# Substitutions in a nanobody against zebrafish Lrrc39

The target is leucine-rich repeat-containing protein 39 (Lrrc39) from Danio rerio.

Target sequence: MTGVTVCCGTVNSIKALWETRIKKTKDDLKKEKEQKDRRAVGRLTGAWEDRIILAKLKEKIVTEEGRVILRIEKEEWKTLPPALVQLSQIQEWQLHRIGLQRIPRFISSFQSLIVLDLSRNSVTEIPKEIGKLTRLRELLLSYNRVSYVPEELGCCENLEKLELAMNRDLDELPTQLSNLKKLSHLDLSMNQFTTIPDCVVNLPSLEWLDMGSNILETLPDNIHRMEKLHTLWLPRNELEYLPDNISRMKSLDTLVLSKNKLRDIPPLMEGMSNLRFVNFRDNPLTYDVTLPDLNEDVEEEENDREMFGREFMNFYIQEARKRGSQNFTSVLNVMLEGVSETA

Starting nanobody, numbered sequentially along the chain: EVQVVESGGGLVQPGGSLRLSCAASGFTFSRYSYAMAWYRQAPGNQHERVAIITSGGSTNYPDSVKGRFTISRDNAKNTGYLQMNSLKSEDTAVYYCAARYWGESGYRPEYDYWGQGTQVTVSS

Predicted structure:
């Protein structure tokens, strides 16, 4: 779309060539009067521009730790020229803030590609040709405009990391994503997901999931199928309840649930022995619970510990159990107390 | 001034239907990344989200209304709709339309717009 803008840096060289040719006399100028065969001049000019573009691209290639990297940052390349295919041995694209609007279909020619980092561009589509990149381990498209993920992404059998944070219209994923047997890291934060898609729950190797700042209202009842998940970020959603099966997520170490609409904590979470970091801040929990303060010397961080941590979670569960058994006589008073923090 | 205005509420018998409308003014849905949602509140209860439609067109409903309520939007008319069928007395509430905004840094609740609400009453 704007590859011409990238080419403009070479226009002066072309102009100099034209000026040199103008100084050559006679037959060249008289032949230029002949209208019939302007194609030779056009082809020479086009081929020269392609060589200039390719030379500029070669200057962007670096080698680090044995990898051949195409690195472009903060330089306008709204499109990538087809001449780039001549550099198909590149193993990483690191193209940040270049205004890229499309991933080119010729991406399939880059069979050595391990990392495709197009973060902070204007990419609207992932082409189906992405599925040809069977060596791809990382696809980073955070801060773009992707609204659709093609089913062919499920063919990237070696993909380990997928980042699609802040693609603000993204709201669903293809079922074939569950074919990614090696995917361990998935960032879907700051999008418009209304649920955790089934294909995500069925990812067999997923260890890290961020779906913060979406519009989740519930979590799937079968969330416990995520047996390897150790980190789950869900802040700034609209979760009202957690499924009881969350307590069966035996690998879960870190669970962030701040700024949701949770009213209670499932009692069976008390048994989650691997859960080391849990954050319930800014949820309207039914009971107003304050941890016993037994150490005044270190209490300066008490506000940071409210509705936060395993100790708070367990204490809340115990207090909810006590107050629940007494609840038939005091229900209205409990509902009015709220467990909200000042924002 | 940017605002959303609900209409279409009223009194209906159990089993009946209503269609709520949410007209937006001062902004254009297709120019911005807005999700549209309907919330309801009955006396003594907290707000419940009963439908959401994303900027991409995906919809979601809680079990309490799934199969009975349908949310839609017409970007050309800058209007969202909630079709409510097979209404029950439990659906009696004030219904609020909300336009929820996504900016360059994600969801921006300070740019959300809420209507004033329209009453839906289901009684025989």
């Amino acid at each position: 779309m704007t590859g011409v803008t990238v080419c403009c840096g070479t226009v002066n060289s072309i102009k100099a060539l034209w000026e040199t040719r103008i100084k050559k006399t006679k037959d060249d100028l008289k032949k230029e009067k002949e209208q019939k065969d302007r194609r030779a001049v056009g082809r020479l000019t086009g081929a020269w521009e392609d060589r200039i573009i390719l030379a500029k691209l070669k200057e962007k290639i670096v080698t680090e730790e044995g990898r051949v990297i195409l690195r472009i940052e903060k330089e306008e390349w709204k499109t990538l020229p087809p001449a780039l295919v001549q550099l198909s041995q590149i193993q990483e694209w690191q193209l940040h803030r270049i205004g890229l609007q499309r991933i080119p279909r010729f991406i399939s020619s880059f069979q050595s590609l391990i990392v495709l980092d197009l973060s902070r561009n204007s990419v609207t589509e992932i082409p189906k040709e992405i599925g040809k990149l069977t060596r791809l381990r990382e696809l980073l498209l955070s801060y773009n405009r992707v609204s659709y993920v093609p089913e062919e992404l499920g063919c990237c059998e070696n993909l380990e990391k997928l980042e699609l944070a802040m693609n603000r219209d993204l709201d669903e994923l293809p079922t074939q994503l569950s074919n990614l047997k090696k995917l361990s890291h998935l960032d879907l934060s700051m999008n418009q997901f209304t649920t955790i898609p089934d294909c995500v729950v069925n990812l067999p190797s997923l260890e890290w999931l961020d779906m913060g700042s979406n519009i989740l209202e519930t979590l799937p009842d079968n969330i416990h199928r995520m047996e390897k998940l150790h980190t789950l970020w869900l802040p700034r959603n609209e979760l009202e309840y957690l499924p009881d099966n969350i307590s069966r997520m035996k690998s879960l170490d870190t669970l962030v649930l701040s700024k949701n609409k949770l009213r209670d904590i499932p009692p069976l979470m008390e048994g989650m022995s691997n859960l080391r970091f849990v954050n319930f801040r800014d949820n309207p929990l039914t009971y107003d619970v304050t941890l016993p303060d037994l150490n005044e010397d270190v209490e300066e961080e008490e506000n940071d510990r409210e509705m936060f941590g395993r100790e708070f979670m367990n204490f809340y569960i115990q207090e909810a159990r006590k107050r629940g058994s007494q609840n038939f006589t005091s229900v209205l008073n409990v509902m009015l107390e709220g467990v909200s923090e000042t924002a | 001034e940017v605002q959303v205005v609900e209409s279409g509420g009223g009194l209906v018998q159990p089993g009946g239907s209503l269609r709520l409308s949410c007209a937006a003014s001062g902004f254009t849905f297709s120019r911005y990344s807005y999700a549209m949602a309907w919330y309801r509140q009955a006396p003594g209860n907290q707000h419940e989200r009963v439908a959401i439609i994303t900027s991409g067109g995906s919809t979601n409903y809680p079990d309490s209304v799934k199969g009975r309520f349908t949310i839609s939007r017409d970007n050309a008319k800058n209007t969202g709709y909630l079709q409510m069928n097979s209404l029950k007395s439990e659906d009696t509430a004030v219904y609020y339309c909300a336009a929820r905004y996504w900016g360059e840094s994600g969801y921006r609740p300070e740019y959300d717009y809420w209507g004033q609400g329209t009453q839906v009453t289901v009684s025989s």

All structures and binding outcomes here are computed predictions, not measurements.

## Trial 1: Trp102Val

As a variant of the starting design, Trp102Val is predicted to be a far weaker binder. In the binder's CDR3, Trp102 lies against target Arg168, Asn191, Gln192 and Ile215 and hydrogen-bonds to the Asn191 backbone. With valine, no reliable complex emerges. Valine offers neither the broad indole surface nor its hydrogen-bond donor, which probably explains the loss. The starting sequence remains the working design.

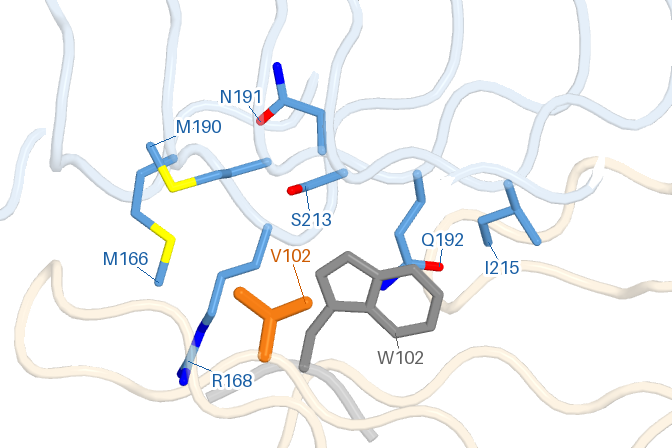
Trp102Val, with the old side chain in gray, the new one in orange and target residues including Arg168, Asn191, Gln192 and Ile215 in blue. In every panel, a dashed line is a polar contact in that particular model; only those that persist from model to model count as bonds in the text.

## Trial 2: Gly103Ser and Ser105Thr

The variant carrying Gly103Ser and Ser105Thr is expected to bind about as tightly as the working design. Before and after, these CDR3 residues only graze the target, position 103 at Met166 and Arg168 and position 105 at Met166 and Met190. Slightly larger polar side chains seem to find little to hold here, and neither is kept.

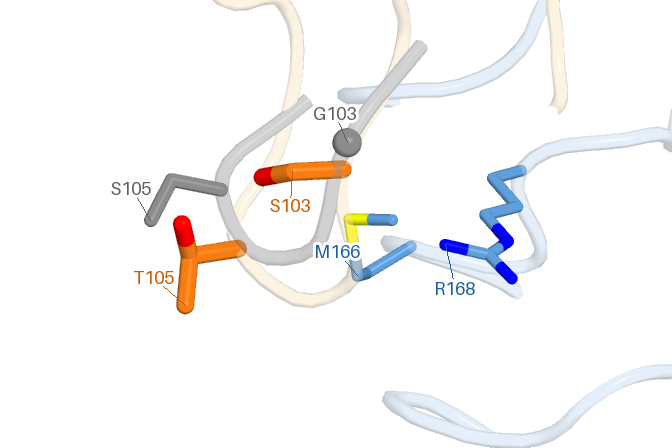
Gly103Ser and Ser105Thr beside target Met166 and Arg168.

## Trial 3: Arg31Ser, Tyr32Gly and Gly56Lys

Against the target, Arg31Ser, Tyr32Gly and Gly56Lys make for a far better predicted binder. In CDR2, Gly56 only brushes target Asp169 and Asp171. Lysine lies along both, forms salt bridges with target Asp171 and Glu172, and hydrogen-bonds to the backbone of target Ser147.

A long, positive side chain suits this acidic loop and is the likeliest source of the gain. The two CDR1 positions make no lasting target contact in either form, but they could affect loop shape, so the credit cannot be assigned firmly. All three substitutions enter the working design.

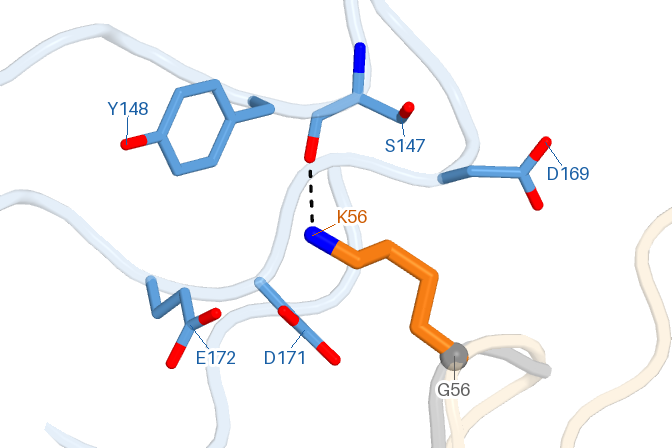
Gly56Lys with target Ser147, Asp169, Asp171 and Glu172, the old binder overlaid on the new pose.

## Trial 4: Pro62Lys and Ser105Tyr

The predicted outcome of Pro62Lys with Ser105Tyr is essentially no change in binding. Framework Pro62 scarcely reaches target Glu217, whereas lysine forms a salt bridge with target Glu240. Binder Glu48 also comes close to Glu240, and that repulsion may offset the new attraction. Tyr105, like the serine, only skims target Met166. The working design stands.

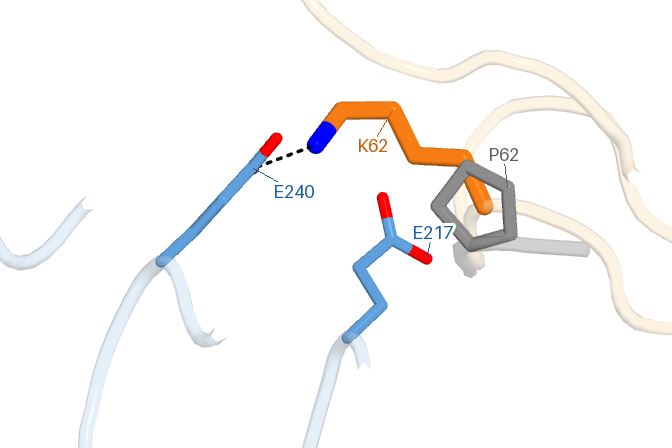
Pro62Lys near target Glu217 and Glu240.

## Trial 5: Ala99Arg, Ser105Tyr and Tyr111Phe

As a variant of the working design, the combination of Ala99Arg, Ser105Tyr and Tyr111Phe is modelled as an about equally effective binder. Within CDR3, position 99 stays out of steady contact, Tyr105 settles against target Leu29, and Phe111 meets target Ile215 and Glu238, which Tyr111 does not. Meanwhile Glu238 loses its salt bridge with binder Arg100 and its packing with binder Tyr39. Gains and losses may cancel, and none of the three is carried forward.

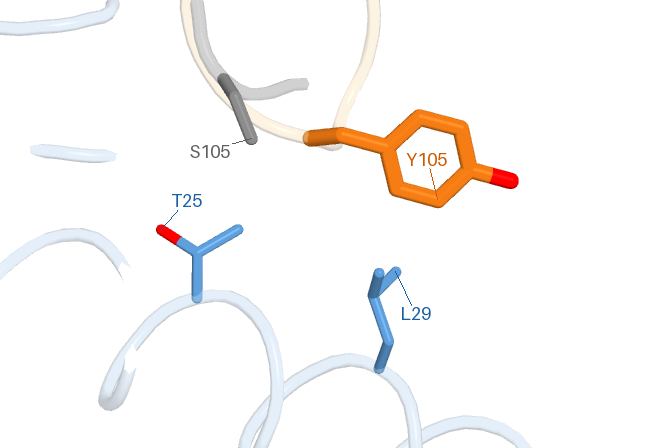
Ser105Tyr with target Thr25 and Leu29, the old binder overlaid on the new pose.

## Trial 6: Tyr111Phe

The Tyr111Phe variant is predicted to bind less tightly than the working design. The phenylalanine again rests on target Ile215 and Glu238, where the tyrosine has no stable contact. However, binder Arg49 trades its salt bridge with Glu238 for one with target Glu217, and binder Trp102 loses its hydrogen bond to target Asn191.

In both trials with Phe111, Glu238 loses a charged partner, suggesting that the ring disturbs the polar contacts around it. Tyr111 stays.

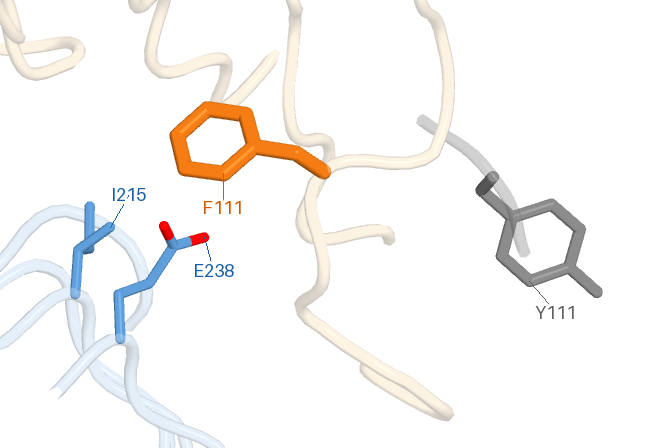
Tyr111Phe with target Ile215 and Glu238, the old binder overlaid on the new pose.

## Trial 7: Pro62Lys and Tyr107Trp

Pro62Lys and Tyr107Trp make for a binder of about unchanged predicted strength. Lys62 replaces proline's marginal contact with salt bridges to both target Glu217 and Glu240, although binder Glu48 again approaches Glu240. In CDR3, Tyr107 has no regular partner, and tryptophan only just reaches target Asn214 and Arg236. Surface salt bridges often yield little because the charges must give up water, which may apply here. Neither substitution is adopted.

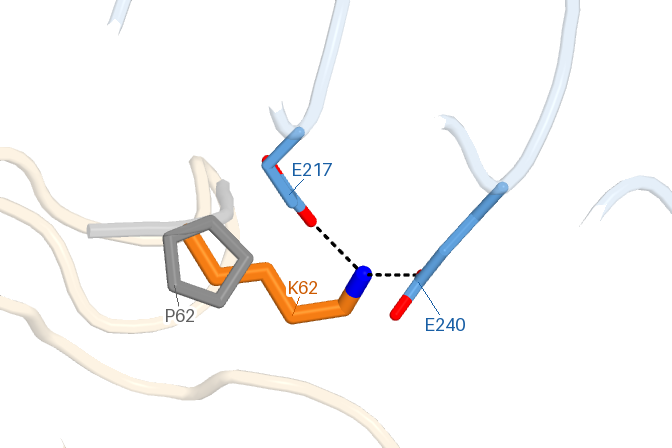
Pro62Lys alongside target Glu217 and Glu240.

## Trial 8: Pro62Arg and Ser105Tyr

The computed outcome of Pro62Arg with Ser105Tyr is a slight improvement in binding. Unlike proline, Arg62 pairs with target Glu217 and Glu240, though it also sits near the like charge of target Arg263. Position 105 goes from grazing target Met166 to resting on target Leu29, and binder Gln46 regains a hydrogen bond to Arg263.

This variant differs from that of trial 4 only in having arginine for lysine, so the broader guanidinium group may span the two glutamates a little better. Both substitutions join the working design.

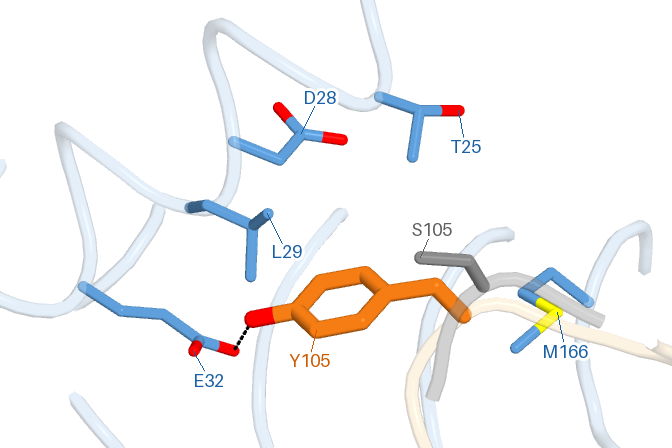
Ser105Tyr with target Thr25, Asp28, Leu29, Glu32 and Met166, the old binder overlaid on the new pose.

## Trial 9: Thr54Lys

As a variant of the working design, Thr54Lys is predicted to be a far weaker binder. In CDR2, Thr54 hydrogen-bonds to target Asp171 and fits against both it and target Gln192. The lysine variant cannot be placed on the target with confidence, so the cause must be inferred. Although the nearby target loop is acidic, this position probably has room only for a short side chain. Thr54 is retained.

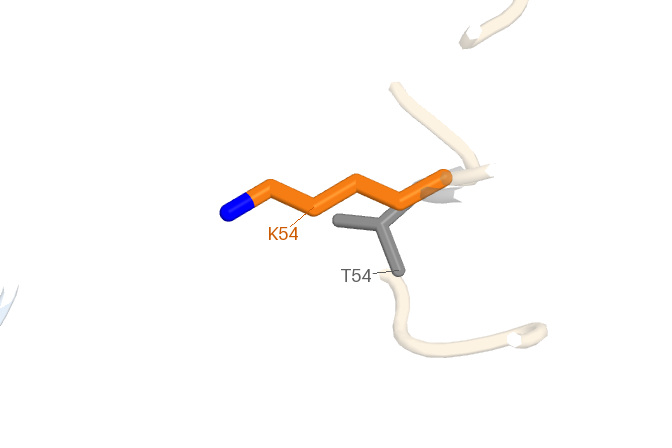
Thr54Lys, the old binder overlaid on the new pose, with no target residue near enough to draw.

## Trial 10: Arg62Lys and Tyr107Trp

The variant with Arg62Lys and Tyr107Trp is expected to bind about as tightly as the working design. Lys62 keeps the salt bridge to target Glu240 but not the one to Glu217. Trp107 again makes only glancing contact with target Asn214 and Arg236, and binder Arg108 comes near the like-charged Arg236. Any preference for arginine at position 62 thus appears small. The working design is unchanged.

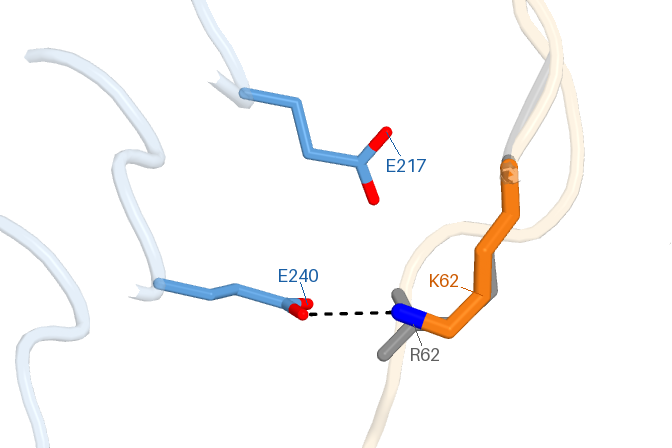
Arg62Lys near target Glu217 and Glu240.

## Trial 11: Ser58Asn, Arg100Lys, Gly103Ser and Tyr107Trp

Against the target, Ser58Asn, Arg100Lys, Gly103Ser and Tyr107Trp make for a better predicted binder. In CDR2, Asn58 keeps serine's hydrogen bond to target Asp171 and adds packing against it. In CDR3, Lys100 preserves the salt bridge to target Glu238, while Ser103 remains at the fringe of target Met166 and Arg168. Trp107 now lies against target Asn214, Ile215 and Glu238, a surface the tyrosine does not engage.

The same tryptophan hardly reaches the target in trials 7 and 10, so its fit seems to depend on the accompanying changes. The slimmer Lys100 may make room for it, but no variant tests that alone. All four substitutions are carried forward.

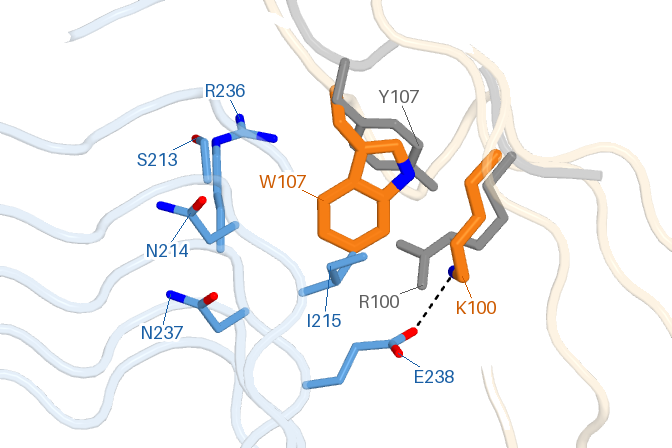
Tyr107Trp and Arg100Lys with target Asn214, Ile215, Arg236 and Glu238.

## Trial 12: Arg62Lys and Arg108Glu

The modelled outcome of Arg62Lys with Arg108Glu is no appreciable change in binding. In CDR3, Glu108 turns a like-charge approach to target Arg236 into a salt bridge, and Lys62 holds target Glu217 and Glu240 as arginine does. However, binder Arg49 lets go of Glu217, and binder Gln46 loses its hydrogen bond to target Arg263. These losses may absorb the benefit of the charge reversal. Neither substitution is kept.

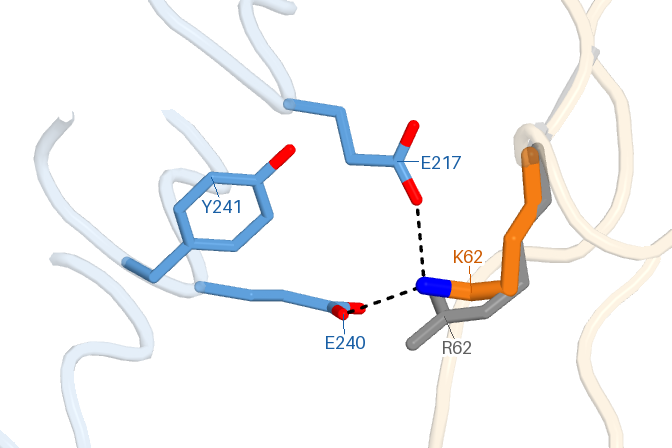
Arg62Lys with target Glu217, Glu240 and Tyr241.

## Trial 13: Tyr111Leu

As a variant of the working design, Tyr111Leu is predicted to be about equally effective. Where tyrosine has no steady partner, leucine meets Ile14, Leu17 and Trp18 near the target's N-terminus, and the binder's framework picks up target Met1 and Val4. These hydrophobic contacts look favorable and do not explain the flat result. Tyr111 stays.

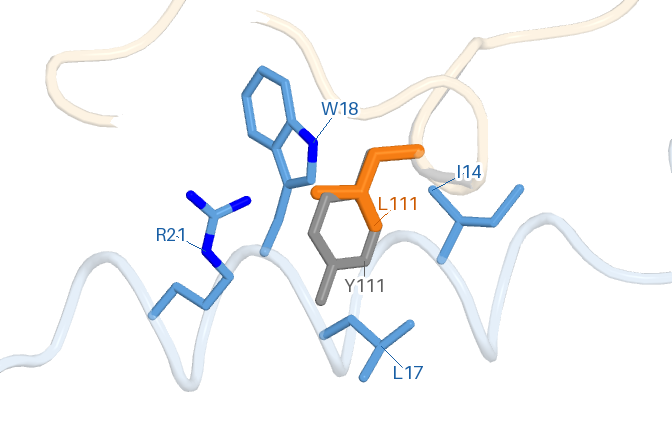
Tyr111Leu with target Ile14, Leu17, Trp18 and Arg21, the old binder overlaid on the new pose.

## Trial 14: Tyr105Thr and Tyr111Leu

The variant with Tyr105Thr and Tyr111Leu is computed to bind about as tightly as the working design. In that design, Tyr105 no longer rests on target Leu29 and only brushes target Met166 and Met190, as does threonine. Leu111 this time has no stable contact, which casts doubt on its packing in trial 13. Binder Gln46 loses touch with target Arg263 at no evident cost. Neither substitution is adopted.

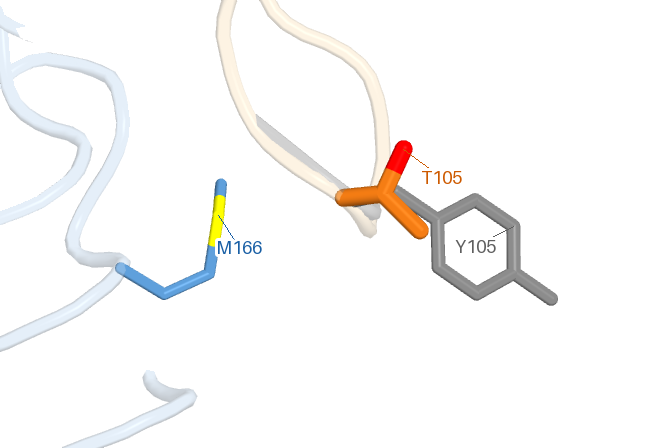
Tyr105Thr beside target Met166.

## The final design

The best design is that of trial 11, predicted to bind far better than the start and with a confidently modelled interface. It carries Arg31Ser, Tyr32Gly, Gly56Lys, Ser58Asn, Pro62Arg, Arg100Lys, Gly103Ser, Ser105Tyr and Tyr107Trp.

Final sequence: EVQVVESGGGLVQPGGSLRLSCAASGFTFSSGSYAMAWYRQAPGNQHERVAIITSKGNTNYRDSVKGRFTISRDNAKNTGYLQMNSLKSEDTAVYYCAAKYWSEYGWRPEYDYWGQGTQVTVSS

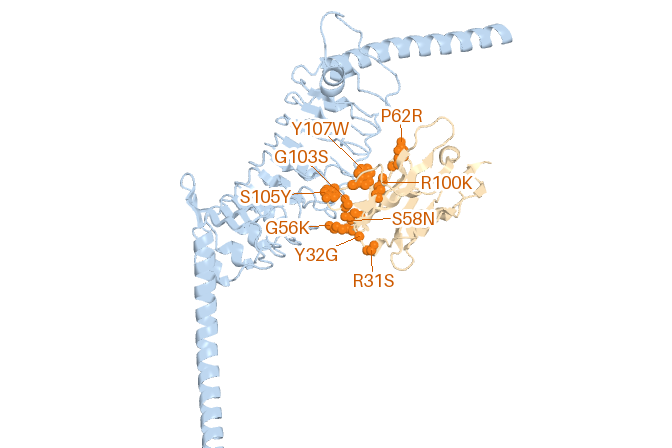
The whole final complex, with the target in pale blue, the binder in pale orange and side chains that differ from the start as orange spheres.

## What this target wants from a binder

The predictions favor a CDR2 that meets the acidic loop of target Asp169, Asp171 and Glu172 with short hydrogen-bonding side chains at binder positions 54, 55 and 58 and a lysine at 56. In CDR3 they favor large aromatic rings around target Ile215: Trp102, which appears to be an anchor, and Trp107, which packs well only in the combination that includes Asn58, Lys100 and Ser103.

A second acidic patch, target Glu217, Glu238 and Glu240, suits positive side chains at binder positions 49, 62 and 100, with arginine at most slightly preferred at 62. Binder positions 103 and 105 appear tolerant of the residues tried.

The predictions argue against shrinking Trp102 to valine, putting lysine at position 54, or introducing Phe111 alone. Extra salt bridges and contacts with the target's N-terminal region often leave predicted binding unchanged, so each new contact should be weighed against those it displaces.